The surface this binder covers is a patch of helices and neighbouring loops on a bacterial response regulator receiver domain-containing protein, where nonpolar side chains sit among glutamates and other polar groups. The binder, a 69-residue minibinder, lays two helices across it.

Target sequence: MPIRQKIVAVVDDDRSMLKAIERLLGARGFRVEVSLSAEAFLASGASEYADCLLLDIQLGQMSGLELRRQLAKCGCTIPVIFITAVDAESTRQEALKAGCAGFLRKPFPSHLLFAAIQKALG

Starting binder: SAEEEMRRIEEAYEEVKRPLAAGFLAVLKNNPGLSKEERSRVTTEFLKLQKALHRALMAMLADVERRAQ

Co-folded model of the target and the binder:
């Protein structure tokens, strides 16, 4: 059986960041689905079929931490890699408490992004 | 054909999903006074509906596959 193309969902309110990640992961053979907000991600339905979620913590109305908690409440098992520009230990501890497959600080080198995704996909 | 039936089922799914997703976004946008708890409940109920709809899609596609044997 051919291996199905992996789908990485990305949620970040920065359009430049979304375009950069889409380009990097696309070059590695991933299908990338981007959303500018947590609400847009939920509305897209990608939580039902994406293989991995890259999730910015600092989002508009619903934060990335709130989105992770909502997904957990509804039994979504998609591995989540958090991304943040914030250099605060309390934020890191909240992300770990909410459960995550990885945690990346912006700016991050592309090889750390690839490594985190590979680990999350198993 | 089975391919045509599956395509029609997928189109019907999208016709239900699209307004459901739009309605969810509209409720949140048009009701900024909702409490954190109320917003969380709206979100949770939407996700339950979305999951149920997707399960129905998968079941209908699987049935078409079985009948095409």
């Amino acid at each position: 059986m051919p291996i199905r193309q992996k789908i990485v969902a990305v949620v970040d309110d920065d359009r430049s960041m979304l375009k950069a990640i889409e380009r990097l992961l696309g070059a590695r053979g991933f299908r990338v689905e981007v959303s500018l907000s947590a609400e847009a991600f939920l509305a897209s339905g990608a939580s039902e079929y994406a293989d991995c979620l890259l999730l910015d913590i600092q989002l508009g109305q619903m934060s990335g931490l709130e989105l992770r908690r909502q997904l957990a409440k509804c039994g979504c098992t998609i591995p989540v890699i958090f991304i943040t520009a914030v250099d605060a230990e309390s934020t890191r501890q909240e992300a770990l408490k909410a459960g995550c497959a990885g945690f990346l600080r912006k700016p991050f080198p592309s090889h750390l992004l690839f490594a985190a995704i590979q680990k999350a996909l198993g | 054909s089975a391919e045509e039936e599956m395509r029609r089922i997928e189109e019907a799914y999208e016709e239900v999903k699209r307004p459901l997703a739009a309605g969810f976004l509209a409720v949140l946008k048009n009701n900024p006074g909702l409490s954190k708890e109320e917003r969380s409940r709206v979100t949770t109920e939407f996700l339950k509906l979305q999951k149920a709809l997707h399960r129905a899609l998968m079941a209908m596609l699987a049935d078409v596959e079985r009948r095409a044997q």

All the structures and binding effects described here are computed predictions, with no laboratory measurement behind them.

At the outset, the binder's first helix rests mainly on the target's Glu39, Leu42 and Ala43. Its second helix shares Leu42 and Ala43 and also reaches the target's Glu48, Glu66, Gln70 and Cys74. Each round makes one substitution in the running best, initially the starting binder.

Round 1. How does Leu25 to Asn stack up against the running best on binding?

Result: Far behind it, by prediction. Leu25, on the first helix, lies against the target's Glu39 and Ala43, and with asparagine the binder cannot be placed reliably. A shorter, polar side chain probably covers that spot poorly.

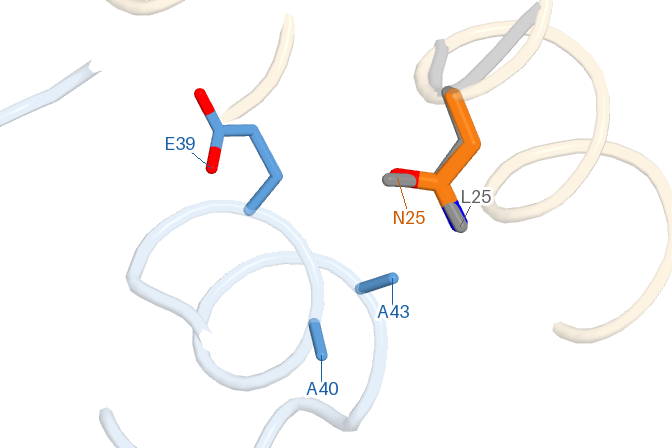
Leu25 to Asn, with the old side chain in gray, the new one in orange and the target's Glu39, Ala40 and Ala43 in blue. In every panel, a dashed line is a polar contact in that particular model; only those that persist from model to model count as bonds in the text.

Round 2. True or false: the Phe24 to Gln variant and the running best bind about equally?

Result: False; the variant is predicted to bind far worse. The first helix's Phe24 ring rests on the target's Leu42, and no dependable complex emerges without it. A flexible amide is presumably a poor replacement for that broad nonpolar face.

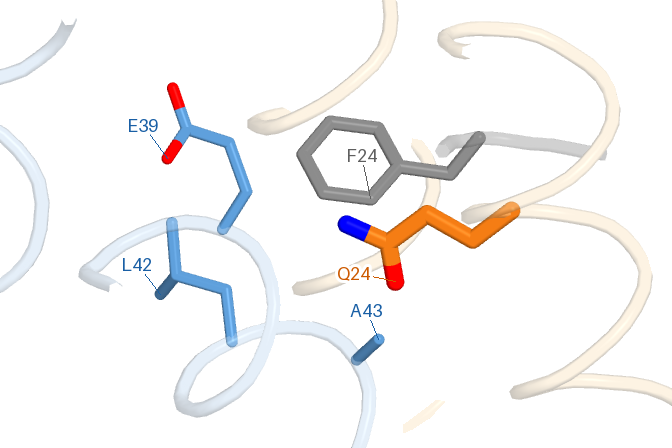
Phe24 to Gln, near the target's Glu39, Leu42 and Ala43.

Round 3. Would Lys51 to Arg, on the second helix, make binding weaker or stronger?

Result: Much stronger, the prediction says. Lysine forms a salt bridge with the target's Glu48. Arginine keeps it, adds hydrogen bonds to the backbone of the target's Cys74 and Gly75, and nestles against that glycine. Its longer reach seems to engage the place where a target helix gives way to a loop. Arg51 is carried forward.

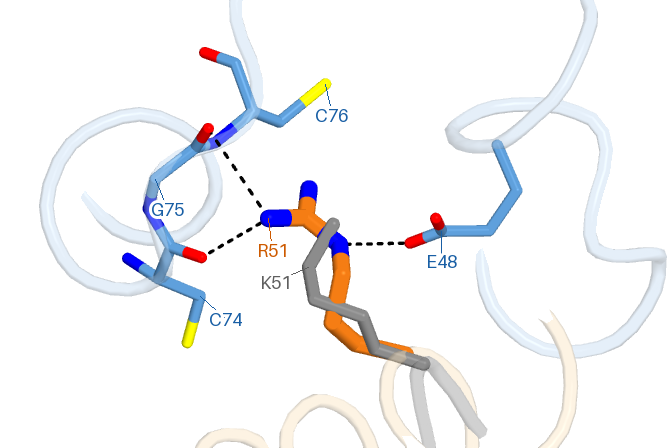
Lys51 to Arg, with the target's Glu48, Cys74 and Gly75.

Round 4. How does Phe46 to His compare with the running best?

Result: Roughly level in predicted binding. Phe46, on the second helix, covers the target's Leu42 and Ala43, whereas histidine hydrogen-bonds to the Leu42 backbone. Other contacts shift, with the binder's Phe24 gaining target Ala43 and its Thr44 losing target Gln70. The gains and losses may cancel, and Phe46 stays.

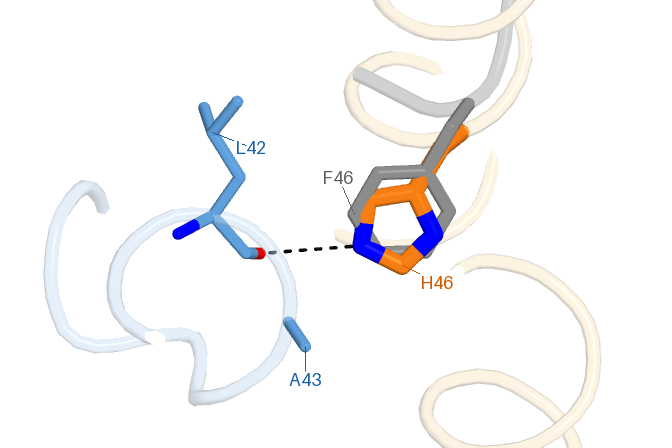
Phe46 to His, beside the target's Leu42 and Ala43.

Round 5. Claim: Lys36 to Arg leaves binding about the same. True or false?

Result: True, as modelled. Lys36, on the second helix, pairs with the target's Glu66, while arginine finds no lasting partner. That salt bridge appears to be worth little, as is common for charge pairs exposed to water. Lysine remains.

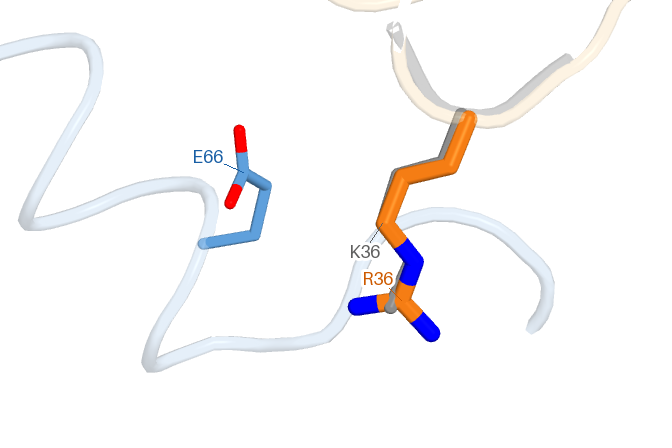
Lys36 to Arg, with the target's Glu66.

Round 6. Would Phe46 to Trp weaken binding or strengthen it?

Result: Probably neither; the predictions are about equal. Tryptophan still covers the target's Leu42 and Ala43, and its ring NH allows a hydrogen bond to the Leu42 backbone. Losses elsewhere, at the target's Glu66 and Gln70, may offset this. The larger ring is not adopted.

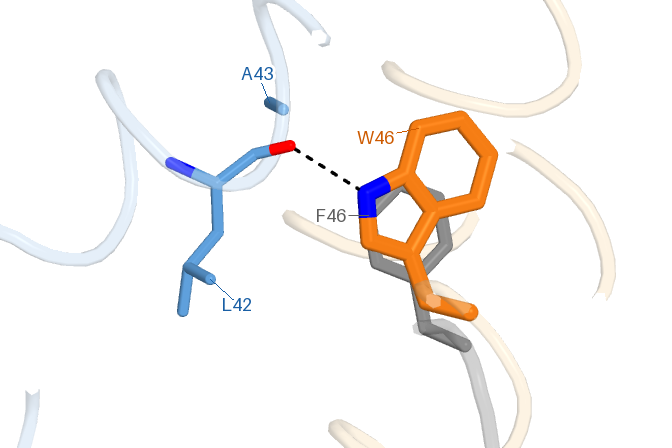
Phe46 to Trp, beside the target's Leu42 and Ala43.

Round 7. Where does Leu25 to Arg stand against the running best?

Result: Far behind in computed binding. Arginine touches the target's Ala40 and Ala43 but gives up leucine's contact with Glu39, forming no salt bridge there despite the opposite charges. The binder's Lys36 also loses its pairing with target Glu66. As with asparagine, the likely problem is losing a snug nonpolar fit.

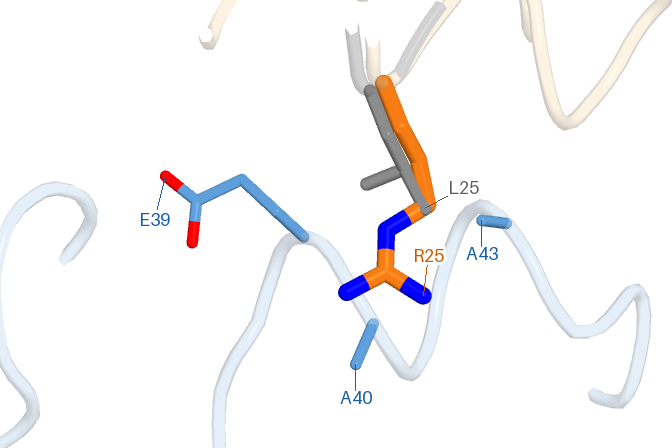
Leu25 to Arg, near the target's Glu39, Ala40 and Ala43.

Round 8. True or false: the Arg51 to Met variant binds about as well as the running best?

Result: True, according to the prediction. Methionine gives up the salt bridge and backbone hydrogen bonds but lies against the target's Glu48 and Cys74, while the binder's Leu47 picks up target Leu71. Both arginine and methionine reach Cys74, unlike the original lysine, so reach may matter more than charge. Arg51 stays.

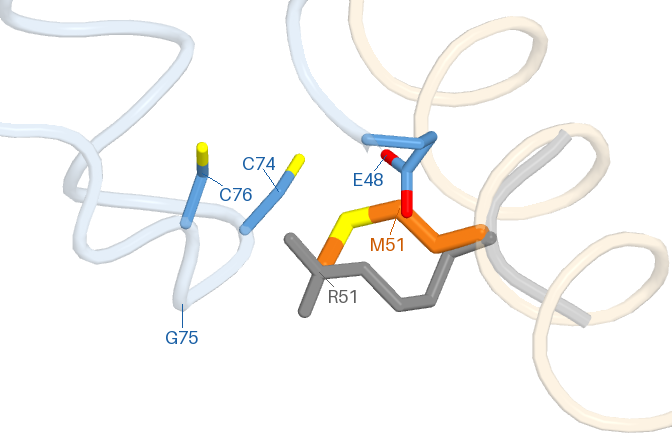
Arg51 to Met, with the target's Glu48, Cys74 and Gly75.

Round 9. Would the Ser40 to Glu variant bind more weakly or more strongly?

Result: Neither, most likely; modelled binding is similar. On the second helix, serine's hydrogen bond to the target's Gln70 becomes a packing contact, and the new negative charge sits near the target's Glu66. Any repulsion seems small or compensated. Serine is retained.

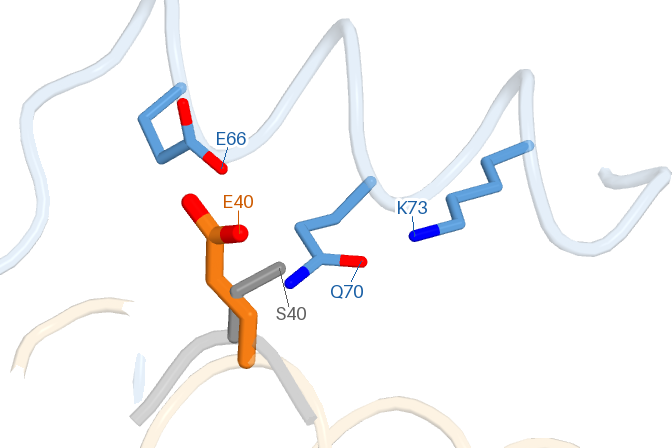
Ser40 to Glu, among the target's Glu66, Gln70 and Lys73.

Round 10. How does Leu25 to Phe measure up to the running best?

Result: It is predicted to fall far behind. Where leucine fits against the target's Glu39 and Ala43, phenylalanine leaves the binder without a convincing placement. Taken with asparagine and arginine, this suggests that the site needs leucine's size and shape as well as its nonpolar character.

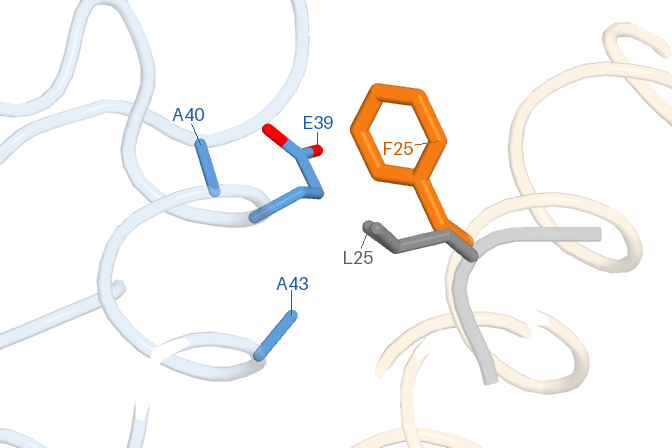
Leu25 to Phe, near the target's Glu39, Ala40 and Ala43.

Round 11. Claim: Gln50 to Thr makes little difference to binding. True or false?

Result: True, by prediction. Gln50, on the second helix, hydrogen-bonds to the backbone of the target's Leu42, while the shorter threonine only grazes target Glu48. New packing by the binder's Phe24, Leu47 and Arg51 may make up the loss. Gln50 is kept.

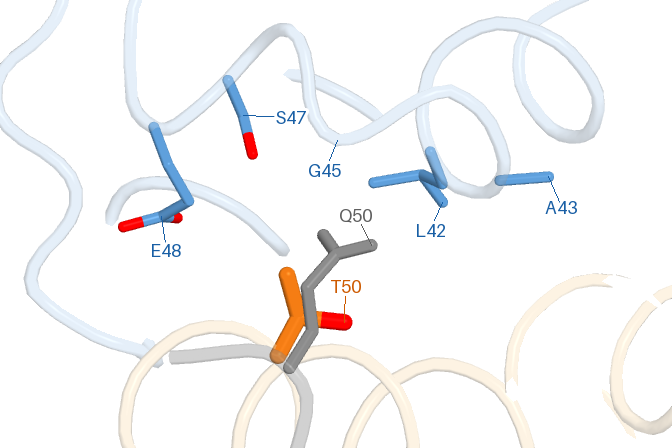
Gln50 to Thr, with the target's Leu42, Ser47 and Glu48.

Round 12. Would Arg39 to Thr loosen the binder's hold or tighten it?

Result: Probably neither, as computed. The binder's Arg39, on the second helix, forms a salt bridge with the target's Glu39, and threonine makes no persistent contact. The pairing of binder Lys36 with target Glu66 goes too, so both bridges look dispensable. The running best is unchanged.

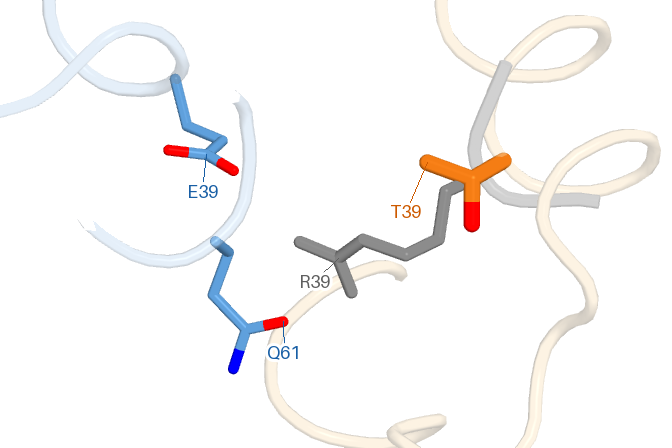
Arg39 to Thr, with the target's Glu39 and Gln61.

Round 13. How does Phe24 to Tyr stack up against the running best?

Result: Ahead of it in predicted binding. The ring's contact moves from the target's Leu42 to its Glu39, and the binder's Arg51 settles against target Cys74. Tyrosine keeps the aromatic face that glutamine lacks, and its hydroxyl may suit the polar surroundings of the glutamate. Tyr24 is carried forward alongside Arg51.

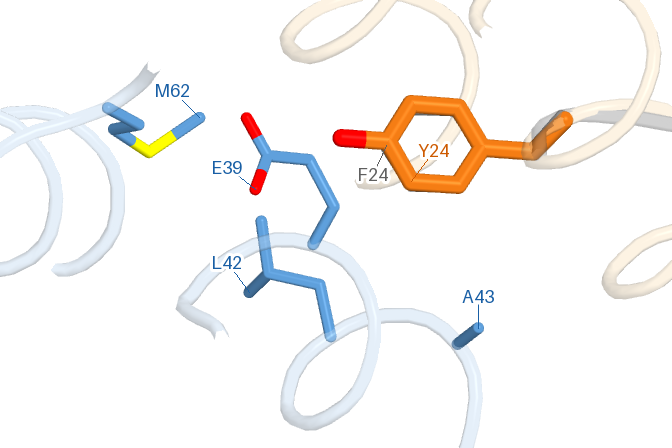
Phe24 to Tyr, near the target's Glu39, Leu42, Ala43 and Met62.

Round 14. True or false: with Tyr24 now in place, Phe46 to His leaves binding about equal?

Result: True, in the prediction. Histidine keeps phenylalanine's contact with the target's Ala43 and swaps packing against Leu42 for hydrogen bonds to the backbone of both. The binder's Tyr24 now covers those residues too, perhaps compensating, while some other contacts lapse. Phe46 stays again.

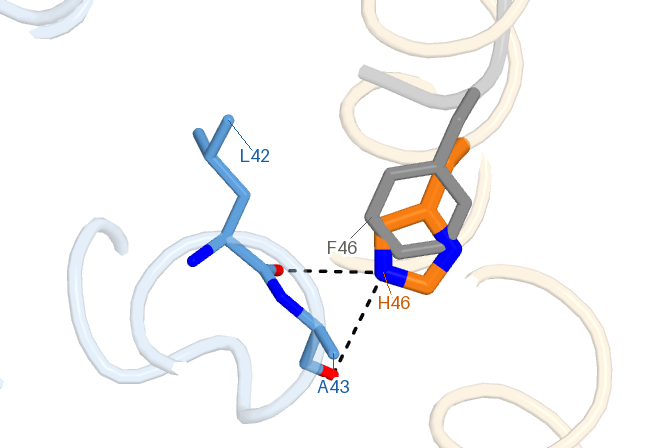
Phe46 to His, with the target's Leu42 and Ala43.

Round 15. Would Ser40 to Gln give weaker binding or stronger?

Result: Neither is expected; the two are roughly equal. Serine hydrogen-bonds to the target's Gln70, whereas the longer glutamine bonds to and leans on its Glu66. This looks like an even exchange of polar partners, and Ser40 remains.

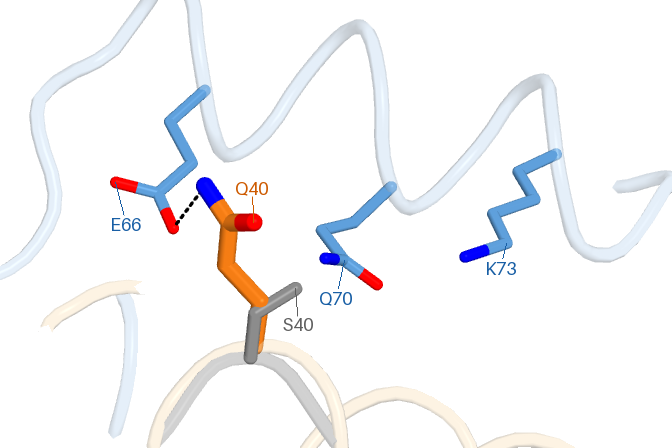
Ser40 to Gln, among the target's Glu66, Gln70 and Lys73.

Round 16. How does Lys17 to His, on the first helix, fare against the running best?

Result: It is predicted to come out ahead. Lysine hydrogen-bonds to the backbone of the target's Ser44, while histidine merely brushes Ala43, Ser44 and Gly45. The binder's Leu47 and Arg51 also lose some packing, so the contacts do not explain the gain. His17 joins the running best.

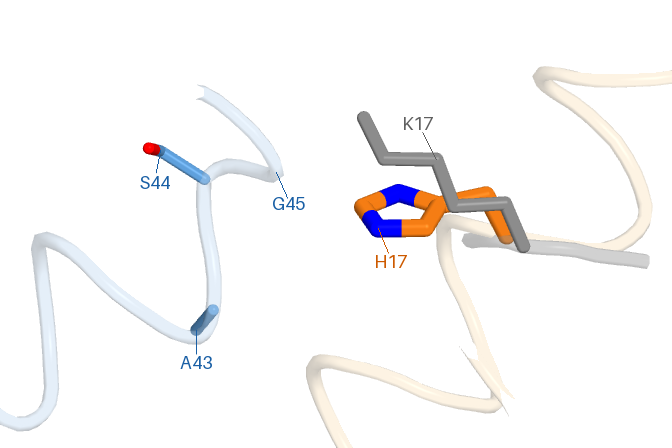
Lys17 to His, beside the target's Ala43, Ser44 and Gly45.

Round 17. Claim: the Ala21 to His variant and the running best bind about equally. True or false?

Result: False; modelled binding is far worse. Ala21, on the first helix, sits against the target's Ala43, and histidine yields no trustworthy bound arrangement. Two facing alanines let helices approach closely, which probably leaves no room for a ring.

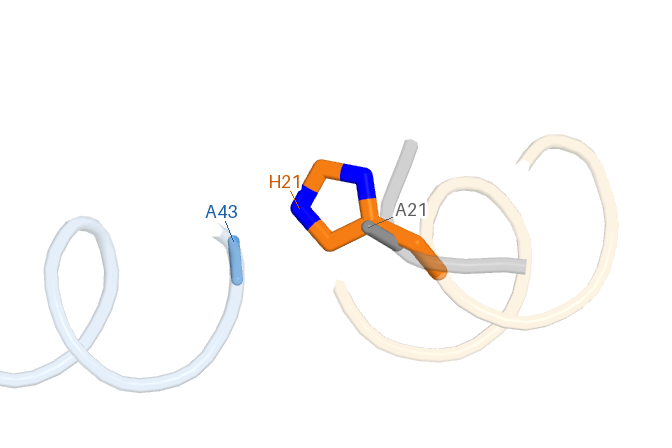
Ala21 to His, with the target's Ala43.

Round 18. Would Lys36 to Leu make binding weaker or stronger?

Result: Probably neither; predicted binding holds about steady. By now Lys36 only skims the target's Glu66, and leucine makes no consistent contact. As with arginine, there seems to be little to lose here. The substitution is not kept.

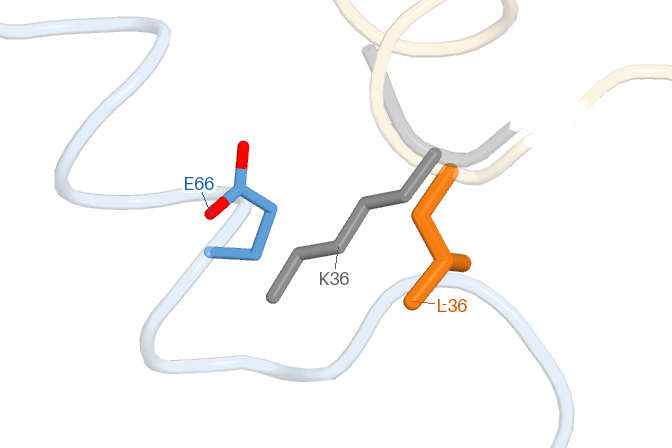
Lys36 to Leu, with the target's Glu66.

Round 19. How does Thr44 to Ser compare with the running best?

Result: Roughly level, as computed. Serine preserves this second-helix position's hydrogen bond to the target's Gln70 and adds one to Lys73, while the binder's Leu47 regains contact with Gln70. Both side chains offer a hydroxyl, which may be why they behave alike. Thr44 stays.

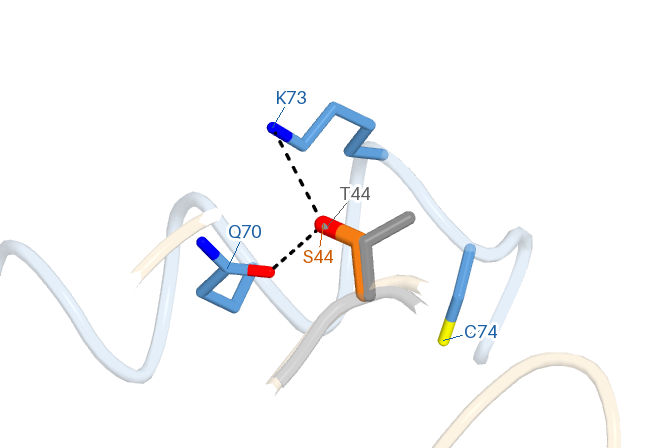
Thr44 to Ser, near the target's Gln70, Lys73 and Cys74.

The best design overall combines Lys51 to Arg, Phe24 to Tyr and Lys17 to His. It is predicted to bind far better than the starting binder, with a confidently modelled interface.

Final binder: SAEEEMRRIEEAYEEVHRPLAAGYLAVLKNNPGLSKEERSRVTTEFLKLQRALHRALMAMLADVERRAQ

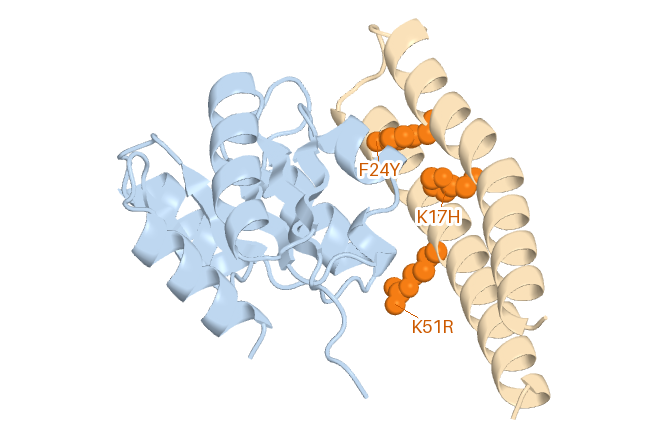
The whole final complex, with the target in pale blue, the binder in pale orange and the substituted His17, Tyr24 and Arg51 as orange spheres.

So what does this target want? Against its Glu39 and Ala43, the predictions favor a closely fitted first helix: a small alanine at binder position 21, an aromatic ring at 24, preferably tyrosine, and leucine at 25, with Leu28 packing alongside. Histidine is favored over lysine at 17, for reasons that remain unclear.

On the second helix, they favor a long side chain at 51, arginine or methionine, that spans the target's Glu48 and Cys74. Binder position 46 accepts phenylalanine, histidine or tryptophan, and the substitutions tried at 36, 39, 40, 44 and 50 make little difference, even when hydrogen bonds or salt bridges come and go. The binder's Thr43, Leu47 and His54 also line the interface but, like Leu28, are untested. The changes to avoid, by these predictions, all disturb the first helix's fit: bulk at 21, loss of the ring at 24, and a polar, charged or aromatic replacement for Leu25.